The target is Stage III sporulation protein AB from Jeotgalibacillus.

Target sequence: MFSFGAACIILSFTLEGMRRASLLIRRRQLLLECVRLCKWMEREAVDRRATISEMVTLQKERESLLSDFLTQIENEIAEKSFDQVWKETVSTHSTFSCLSKEDTKWVEKISHAFNHIQLESLEKELKFITSGLQSAYDNACDNEGKFVKIYRTLGFITGLIAVLLLI

Starting antibody Fv, with heavy (H:) and light (L:) chains each numbered sequentially: VH: QVQLQQSGAELVKPGASVKLSCKASGYTFTSYYMNWVRQRPEQGLEWIGWINPNNGRTQYNEKFKGKATLTTDTSSSTAYMQLSRLTSEDSAVYFCARAYLVDPFDYWGQGTLVTVSA VL: DIVMTQSPATLSVTPGDRVSLSCRASQSVYDYLHWYQQKSHESPRLLIKYATTLVSGIPSRFSGSGSGSDFTLSINSVEPEDVGVYYCQNAYDAPYTFGAGTKLELK

In silico complex, binder last:
């Protein structure tokens, strides 16, 4: 009875540590895809004068971390403005659960850039957002390098300590 | 015309260090990451790491932490890789390769042969 | 580390053949997979980015397909200048590992 309970406690803390480590990896990967998307949208909107609908349609056919998110955007854009759909979906969609609030604000700004009438203003805003997302990506790489092993190890060790305190 | 010109071949003794260079031209050096790749005979390509010349941040393959150190000199548009404590296992061709932010490697240097021999 | 397994190791072909090169990842990499070509005594050249996107300036006889963990580089009609080694690269998770390569050679 006690040894089985001890094993469950250790397993629970170990799994939580592994979950936190996985979030760091997922954050980096998603920020990378967001940088790619923002950069791609700049080229399509500024150089090719692509519409928002054309860009979302082209991007959803890629199998990427953003596929489910972009499918939801495409489905809702006919009923609401792009800015409204984008911001609401970014704030609620499970794809972005691994991002910090600051990271999420950068992703939300992408749709605001398309409120600019002039292409020069649109281009400047998208370059600014890409730079912010790249900085977040660099930070995510650093955090992953520092903390992934620590979270995995601390989950197990914390579980051991918790068991010892109950005895 | 984007060009990455790497330094010439190196012949070094075990235990020594070497510093390889990759001089960039034809583009804005600080706008692109510089990646380094090792190619050993019969072992294919190995990613070593990247450096962002704009802020000096790096990411390394764990295998190369402590072996490779990436730096840049933005005034000369040159990326450097220092390899320390060389062994015969480090004999290879080393490439630099450019990436626009997080894009794949679109332009490569010609490679630098490093030979570690007693 | 994500292991990239390429097959076959060597593929002997006749000009005009349609060929397919396989790359398998040890875990899902979604579409974060790139293909490079390396000819004898040259640096690698980017062919396909993000599994399926043909790079500007690369002949249309090259195409990429797949997602997740199974990927294929196809050459619709092999030409003599296509001889070389083809590498796939994981771009999903560091380290950004390459496969061992597939050597394409003429019979």
């Amino acid at each position: 009875m006690f040894s089985f309970g001890a094993a469950c406690i250790i397993l629970s803390f170990t799994l939580e540590g592994m979950r936190r480590a996985s979030l760091l990896i997922r954050r980096r990967q998603l920020l990378l895809e967001c940088v790619r998307l923002c950069k791609w949208m700049e080229r399509e909107a500024v150089d090719r004068r692509a519409t928002i609908s054309e860009m979302v349609t082209l991007q959803k056919e890629r199998e990427s971390l953003l596929s489910d998110f972009l499918t939801q955007i495409e489905n809702e854009i006919a009923e609401k403005s792009f800015d409204q759909v984008w911001k609401e979906t970014v704030s609620t969609h499970s794809t972005f659960s691994c991002l910090s609030k600051e990271d999420t604000k950068w992703v939300e700004k992408i749709s605001h850039a398309f409120n600019h009438i002039q292409l020069e203003s649109l281009e400047k805003e998208l370059k600014f957002i890409t730079s912010g997302l790249q900085s977040a990506y660099d930070n995510a790489c650093d955090n992953e390098g520092k903390f992934v092993k620590i979270y995995r190890t601390l989950g197990f060790i914390t579980g051991l300590i918790a068991v010892l305190l109950l005895i | 015309q984007v060009q990455l010109q790497q330094s010439g071949a190196e012949l070094v003794k075990p235990g020594a260090s070497v510093k390889l260079s990759c001089k960039a031209s034809g583009y804005t050096f600080t706008s692109y990451y510089m990646n380094w790749v090792r190619q050993r005979p019969e072992q294919g390509l190995e990613w070593i790491g990247w450096i962002n010349p704009n802020n000096g941040r790096t990411q390394y393959n764990e295998k190369f932490k402590g072996k490779a150190t990436l730096t840049t000199d933005t005034s000369s548009s040159t990326a450097y890789m220092q390899l320390s404590r060389l062994t015969s296992e480090d004999s290879a061709v080393y490439f630099c390769a450019r990436a626009y932010l997080v894009d794949p490697f679109d332009y490569w240097g010609q490679g630098t042969l490093v030979t570690v021999s007693a | 580390d994500i292991v990239m397994t390429q097959s076959p190791a060597t593929l002997s072909v006749t000009p005009g053949d349609r060929v397919s090169l396989s790359c398998r990842a040890s875990q899902s990499v979604y579409d974060y997979l790139h293909w490079y070509q390396q000819k004898s005594h040259e640096s690698p050249r980017l062919l396909i980015k993000y599994a399926t996107t043909l790079v500007s300036g690369i002949p249309s006889r090259f195409s990429g397909s797949g997602s997740g963990s199974d990927f294929t580089l196809s050459i619709n009609s092999v030409e003599p200048e296509d001889v070389g080694v083809y590498y796939c690269q994981n771009a999903y998770d560091a380290p950004y590992t390459f496969g061992a390569g597939t050597k394409l050679e003429l019979k």

All the structures and binding outcomes here come from computation, and none has been measured.

We begin with a pair of swaps, H:L101G and L:Y30W. In the starting design, our template, H:Leu101 of CDR-H3 rests against the target's Val35 and Gln134, and L:Tyr30 of CDR-L1 against its Ser64 and Leu65. The variant is predicted to bind worse. It has no reliable pose, so we cannot read its new contacts. Glycine may leave a hollow, or tryptophan may be too bulky, but this step cannot separate the two.

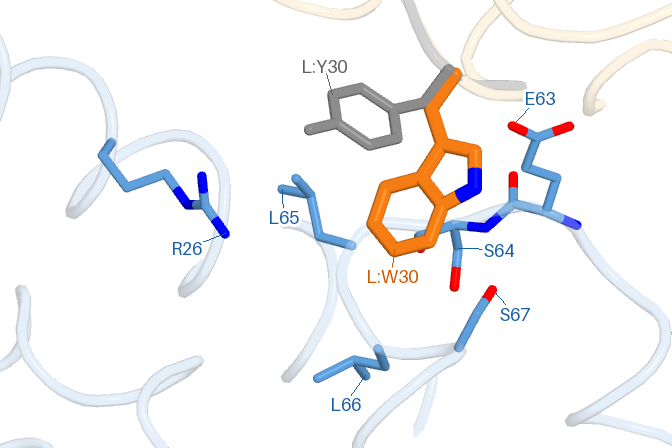
L:Y30W, laid onto the template's pose near target Glu63, Ser64 and Leu65, with the old side chain gray, the new one orange and the target's residues blue. Only one of the repeated predictions is pictured each time, with dashes for its possible hydrogen bonds; the text counts only contacts that most of the models share.

Next comes H:N55D, in CDR-H2, where the asparagine makes a hydrogen bond to target Asp138. The swap is predicted to be damaging. Its pose is uncertain, but the chemistry suggests a reason: aspartate keeps the shape while replacing a hydrogen bond donor with a negative charge, facing a partner that is already negative.

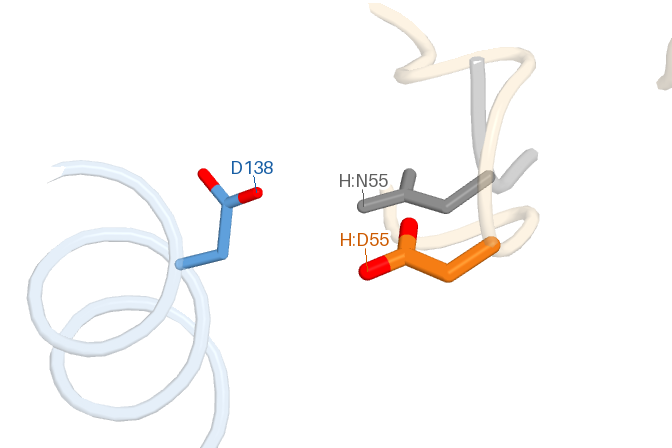
H:N55D beside target Asp138.

Now take L:D93P, in CDR-L3. L:Asp93 forms a salt bridge with target Arg28, though it also lies near the like charge of target Glu144. We expect a weaker binder from this swap, and the variant cannot be placed with confidence. Proline removes the repulsion, but it gives up the salt bridge and constrains the backbone, and either might cost more than is gained.

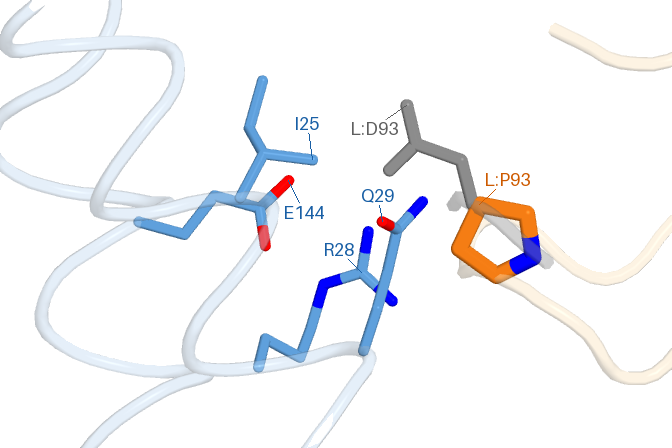
L:D93P with target Ile25, Arg28, Gln29 and Glu144.

The following step combines L:Y32R and L:Y92F. L:Tyr32 hydrogen bonds to target Glu33 and lies against both Glu33 and Arg36, while L:Tyr92 touches target Gln29 and Leu65. Together the swaps are predicted to be damaging, and no dependable pose emerges. Arginine could pair with Glu33, but it would also bring positive charge up to Arg36. The hydroxyl lost at L:92 may matter too.

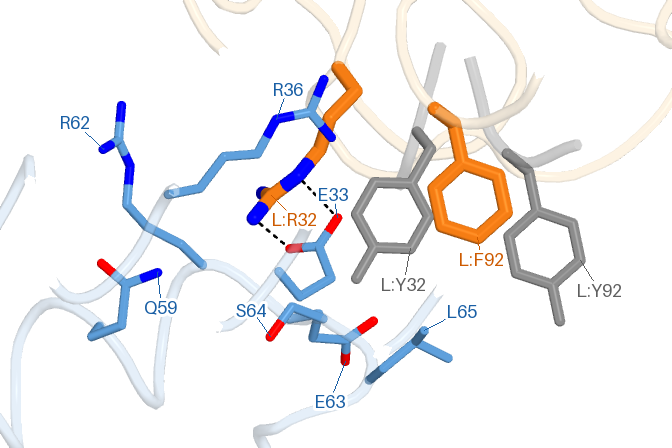
L:Y32R and L:Y92F, with target residues including Glu33, Arg36 and Leu65.

From the same template, we pair L:Y92F with L:Y32N, again giving up the tyrosine on target Gln29 and Leu65 and the one on Glu33 and Arg36. This variant is expected to be a weaker binder, with its placement in doubt. Asparagine can make hydrogen bonds but lacks the ring's reach and surface. Since both pairs include L:Y92F, we cannot yet single out L:32.

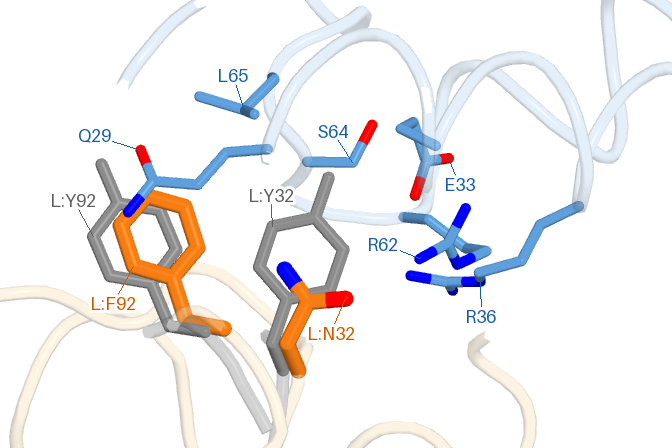
L:Y32N and L:Y92F, laid onto the template's pose near target Gln29, Glu33, Arg36 and Leu65.

L:Y32L changes just the tyrosine that meets target Glu33 and Arg36. Binding is predicted to be worse. There is no trustworthy pose to inspect, but hydrophobic bulk alone seems insufficient here. Leucine has neither a hydroxyl nor a flat face to lay against an arginine.

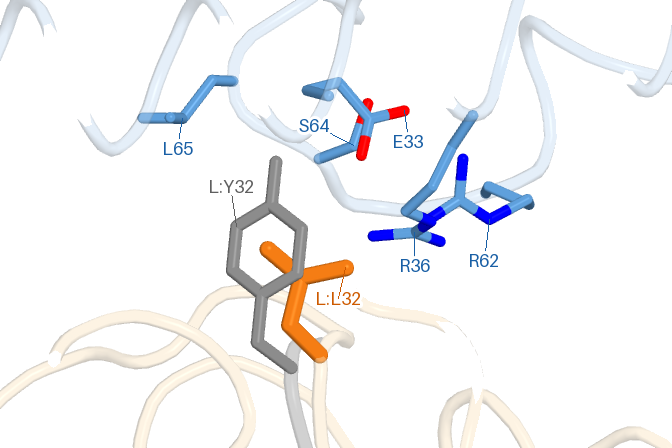
L:Y32L, laid onto the template's pose near target Glu33 and Arg36.

We turn to H:Y33F with L:D31K. H:Tyr33, in CDR-H1, sits against target Tyr137 and hydrogen bonds to Asp138, and L:Asp31 makes a salt bridge with target Arg62. The pair is predicted to be severely damaging, and the pose is unresolved. Phenylalanine cannot make that hydrogen bond, and lysine would turn attraction to Arg62 into repulsion. Either could explain the size of the drop.

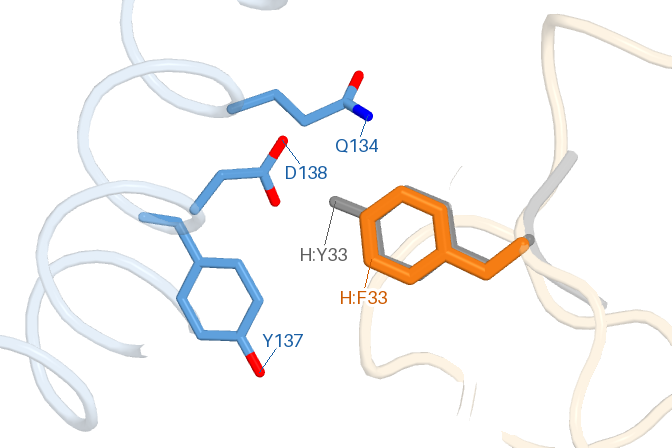
H:Y33F, laid onto the template's pose by target Gln134, Tyr137 and Asp138.

With H:L101K we return to the leucine on target Val35 and Gln134. The result is expected to be a weaker binder. We have no firm pose, but a charged side chain probably suits this partly hydrophobic spot poorly, especially with target Lys39 nearby.

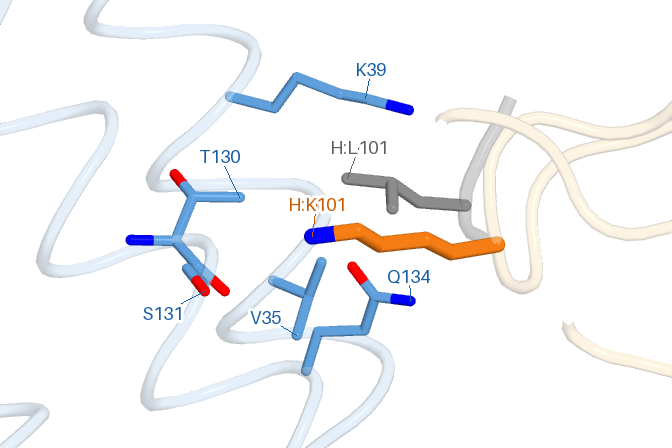
H:L101K, laid onto the template's pose among target Val35, Lys39 and Gln134.

In CDR-H2, H:W50N replaces a tryptophan that leans on target Cys141. This variant is predicted to bind worse, and where it sits is unclear. A small amide likely cannot fill the space of the indole, which may also support the neighbouring loops.

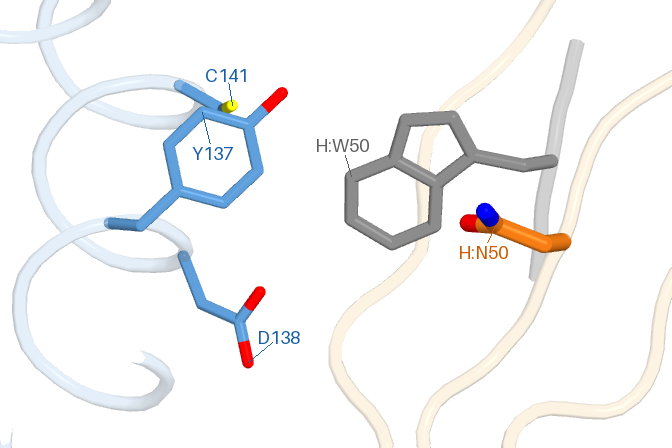
H:W50N with target Tyr137, Asp138 and Cys141.

Then L:Y32G strips away the side chain that contacts target Glu33 and Arg36. The swap is predicted to be damaging, again without a settled pose. Arginine, asparagine, leucine and glycine all lack the aromatic ring and its hydroxyl, so a preference for tyrosine fits them all, though only leucine and glycine are tested alone.

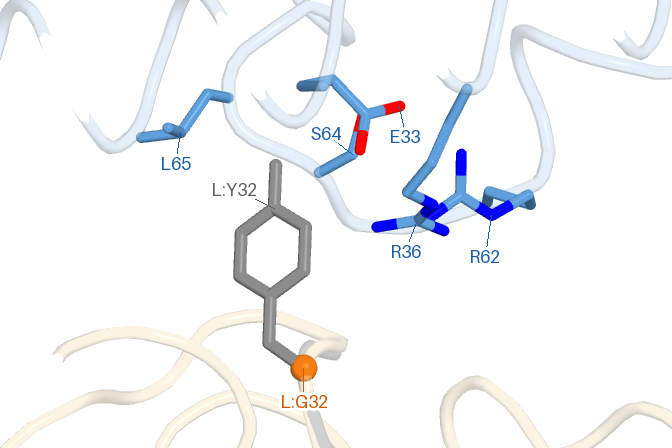
L:Y32G, laid onto the template's pose near target Glu33 and Arg36.

Back in CDR-H2, consider H:R57F. The arginine lies against target Asp138, without forming a salt bridge. The variant is predicted to bind far better, and it becomes the template. H:Phe57 spreads across target Asp138, Asn139 and Asp142. An arginine might look ideal beside those acids, but a rigid ring covering the helix surface apparently does more than an unpaired charge.

The interface shifts elsewhere as well. H:Tyr33 now presses on target Asp138, L:Tyr30 hydrogen bonds to the backbone of target Glu63, and the backbone of L:Tyr92 bonds to target Arg36. L:Tyr32 loses its contacts with Glu33, which suggests that this particular hydrogen bond is dispensable.

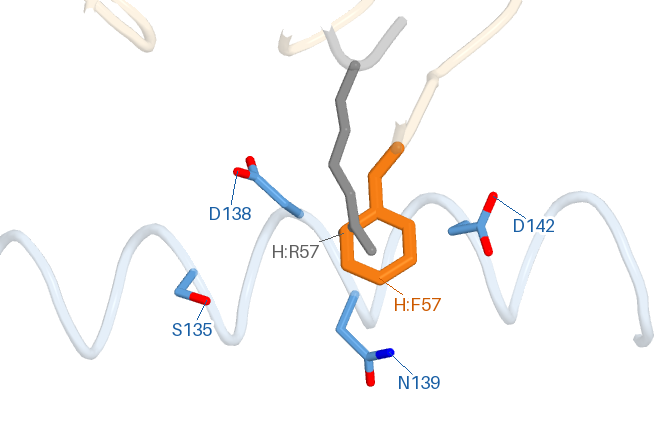
H:R57F with target Ser135, Asp138, Asn139 and Asp142.

On this template we make H:Y100N, in CDR-H3. H:Tyr100 touched target Lys39 in the starting design, but by now has no consistent partner on the target. The swap is predicted to be advantageous, and we carry it forward. H:Asn100 settles against target Gln134, and H:Tyr33 gains packing there, trading its hydrogen bond to that residue's side chain for one to its backbone. H:Trp50 moves from target Cys141 to Tyr137, and H:Lys65 loses a hydrogen bond to the backbone of target Gly145. Plausibly, shedding an idle ring lets the loop fit closer to the helix.

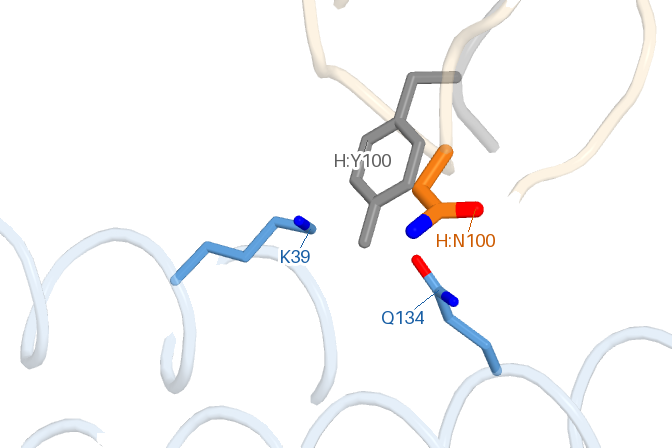
H:Y100N with target Lys39 and Gln134.

Now we try H:L101Q with L:Y92R. In the template, H:Leu101 contacts target Val35, Gln134 and Tyr137, and its backbone hydrogen bonds to Gln134. L:Tyr92 lies against target Arg36 and bonds to it through its own backbone. The variant is expected to be a weaker binder, so the template stays.

H:Gln101 touches and hydrogen bonds to target Lys39 and Gln134, but leaves Val35 and Tyr137. L:Arg92 keeps the backbone bond and loses the packing on Arg36. H:Val102 and H:Trp50 pick up contacts, while H:Asn100 lets go of Gln134 and H:Gln59 loses its hydrogen bond to Tyr137. The new polar bonds may not repay the lost hydrophobic packing, a reading that also fits glycine and lysine at H:101, though the arginine could be responsible too.

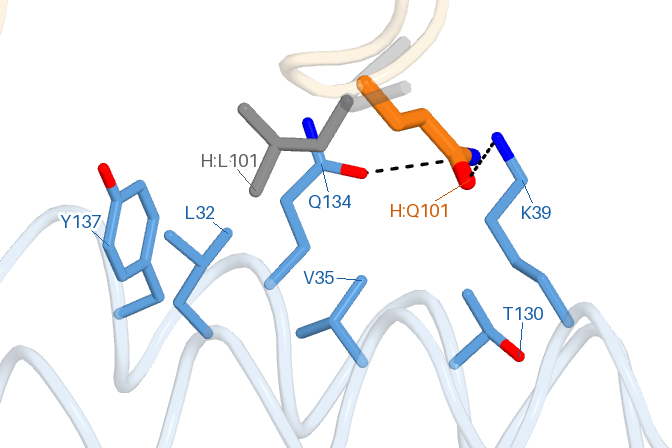
H:L101Q with target residues including Val35, Lys39, Gln134 and Tyr137.

Next are H:T58F in CDR-H2 and H:A99G in CDR-H3, at positions that make no lasting contact with the target. The pair is predicted to be advantageous, and both swaps enter the template. H:Phe58 only grazes target Cys141, and H:Gly99 stays out of contact. Nearby, H:Asn100 gains a hydrogen bond to target Gln134 and H:Leu101 reaches target Leu32, while H:Tyr33 loses its bond to the Gln134 backbone and H:Val102 leaves target Arg36. These contacts do not clearly explain the gain. It may come from a change in loop shape, and neither swap can be credited alone.

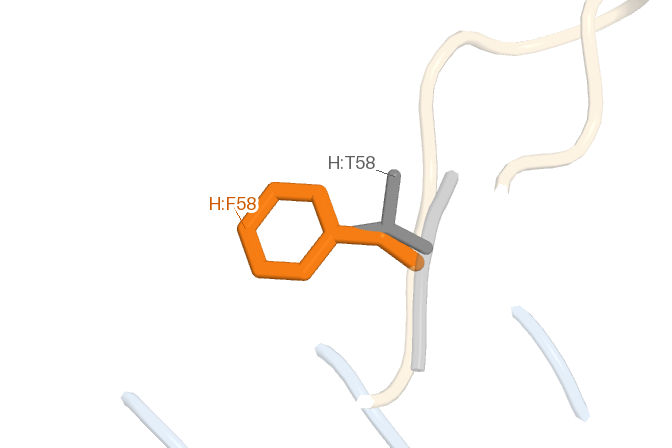
H:T58F, with no target residue close enough to be drawn.

That gives us the best design of the run, carrying H:R57F, H:T58F, H:A99G and H:Y100N. It is predicted to bind far better than the starting design, with a confidently modelled interface.

Final sequence: VH: QVQLQQSGAELVKPGASVKLSCKASGYTFTSYYMNWVRQRPEQGLEWIGWINPNNGFFQYNEKFKGKATLTTDTSSSTAYMQLSRLTSEDSAVYFCARGNLVDPFDYWGQGTLVTVSA VL: DIVMTQSPATLSVTPGDRVSLSCRASQSVYDYLHWYQQKSHESPRLLIKYATTLVSGIPSRFSGSGSGSDFTLSINSVEPEDVGVYYCQNAYDAPYTFGAGTKLELK

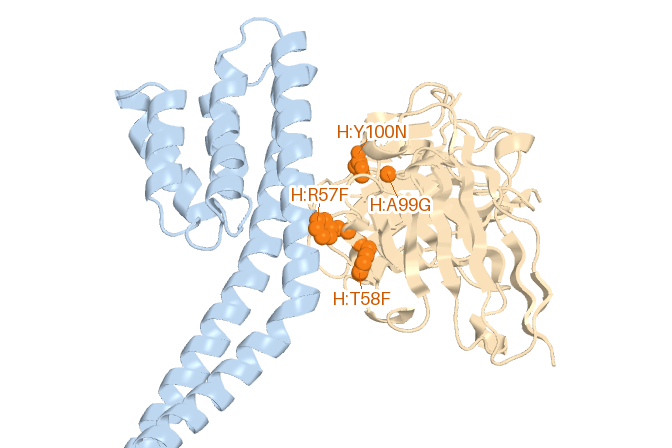
The whole final complex, with the target pale blue, the binder pale orange and the side chains that differ from the start as orange spheres.

So what does this target want? Along its helix from Gln134 to Asp142, the predictions favor aromatic cover with neutral hydrogen bond donors. H:Tyr33, H:Asn52 and H:Asn55 bond to Asp138, H:Trp50 lies on Tyr137 and Asp138, and H:Gln59 bonds to Tyr137. Phenylalanine at H:57 brings the largest predicted gain, and a small amide at H:100 suits Gln134. At H:101 they favor leucine, which spans the target's Leu32, Val35, Gln134 and Tyr137.

On the target's basic stretch, the favored design puts tyrosines at L:32 and L:92 against Arg36, and pairs H:Asp103 with Lys39 and L:Asp31 with Arg43. Some light chain partners change along the way, so those exact pairings deserve caution.

The predictions argue against an acid at H:55, lysine at H:101, proline at L:93, and giving up the rings at H:50 or L:32. They also disfavor losing the H:33 hydroxyl while reversing the charge at L:31, although those swaps are only seen together.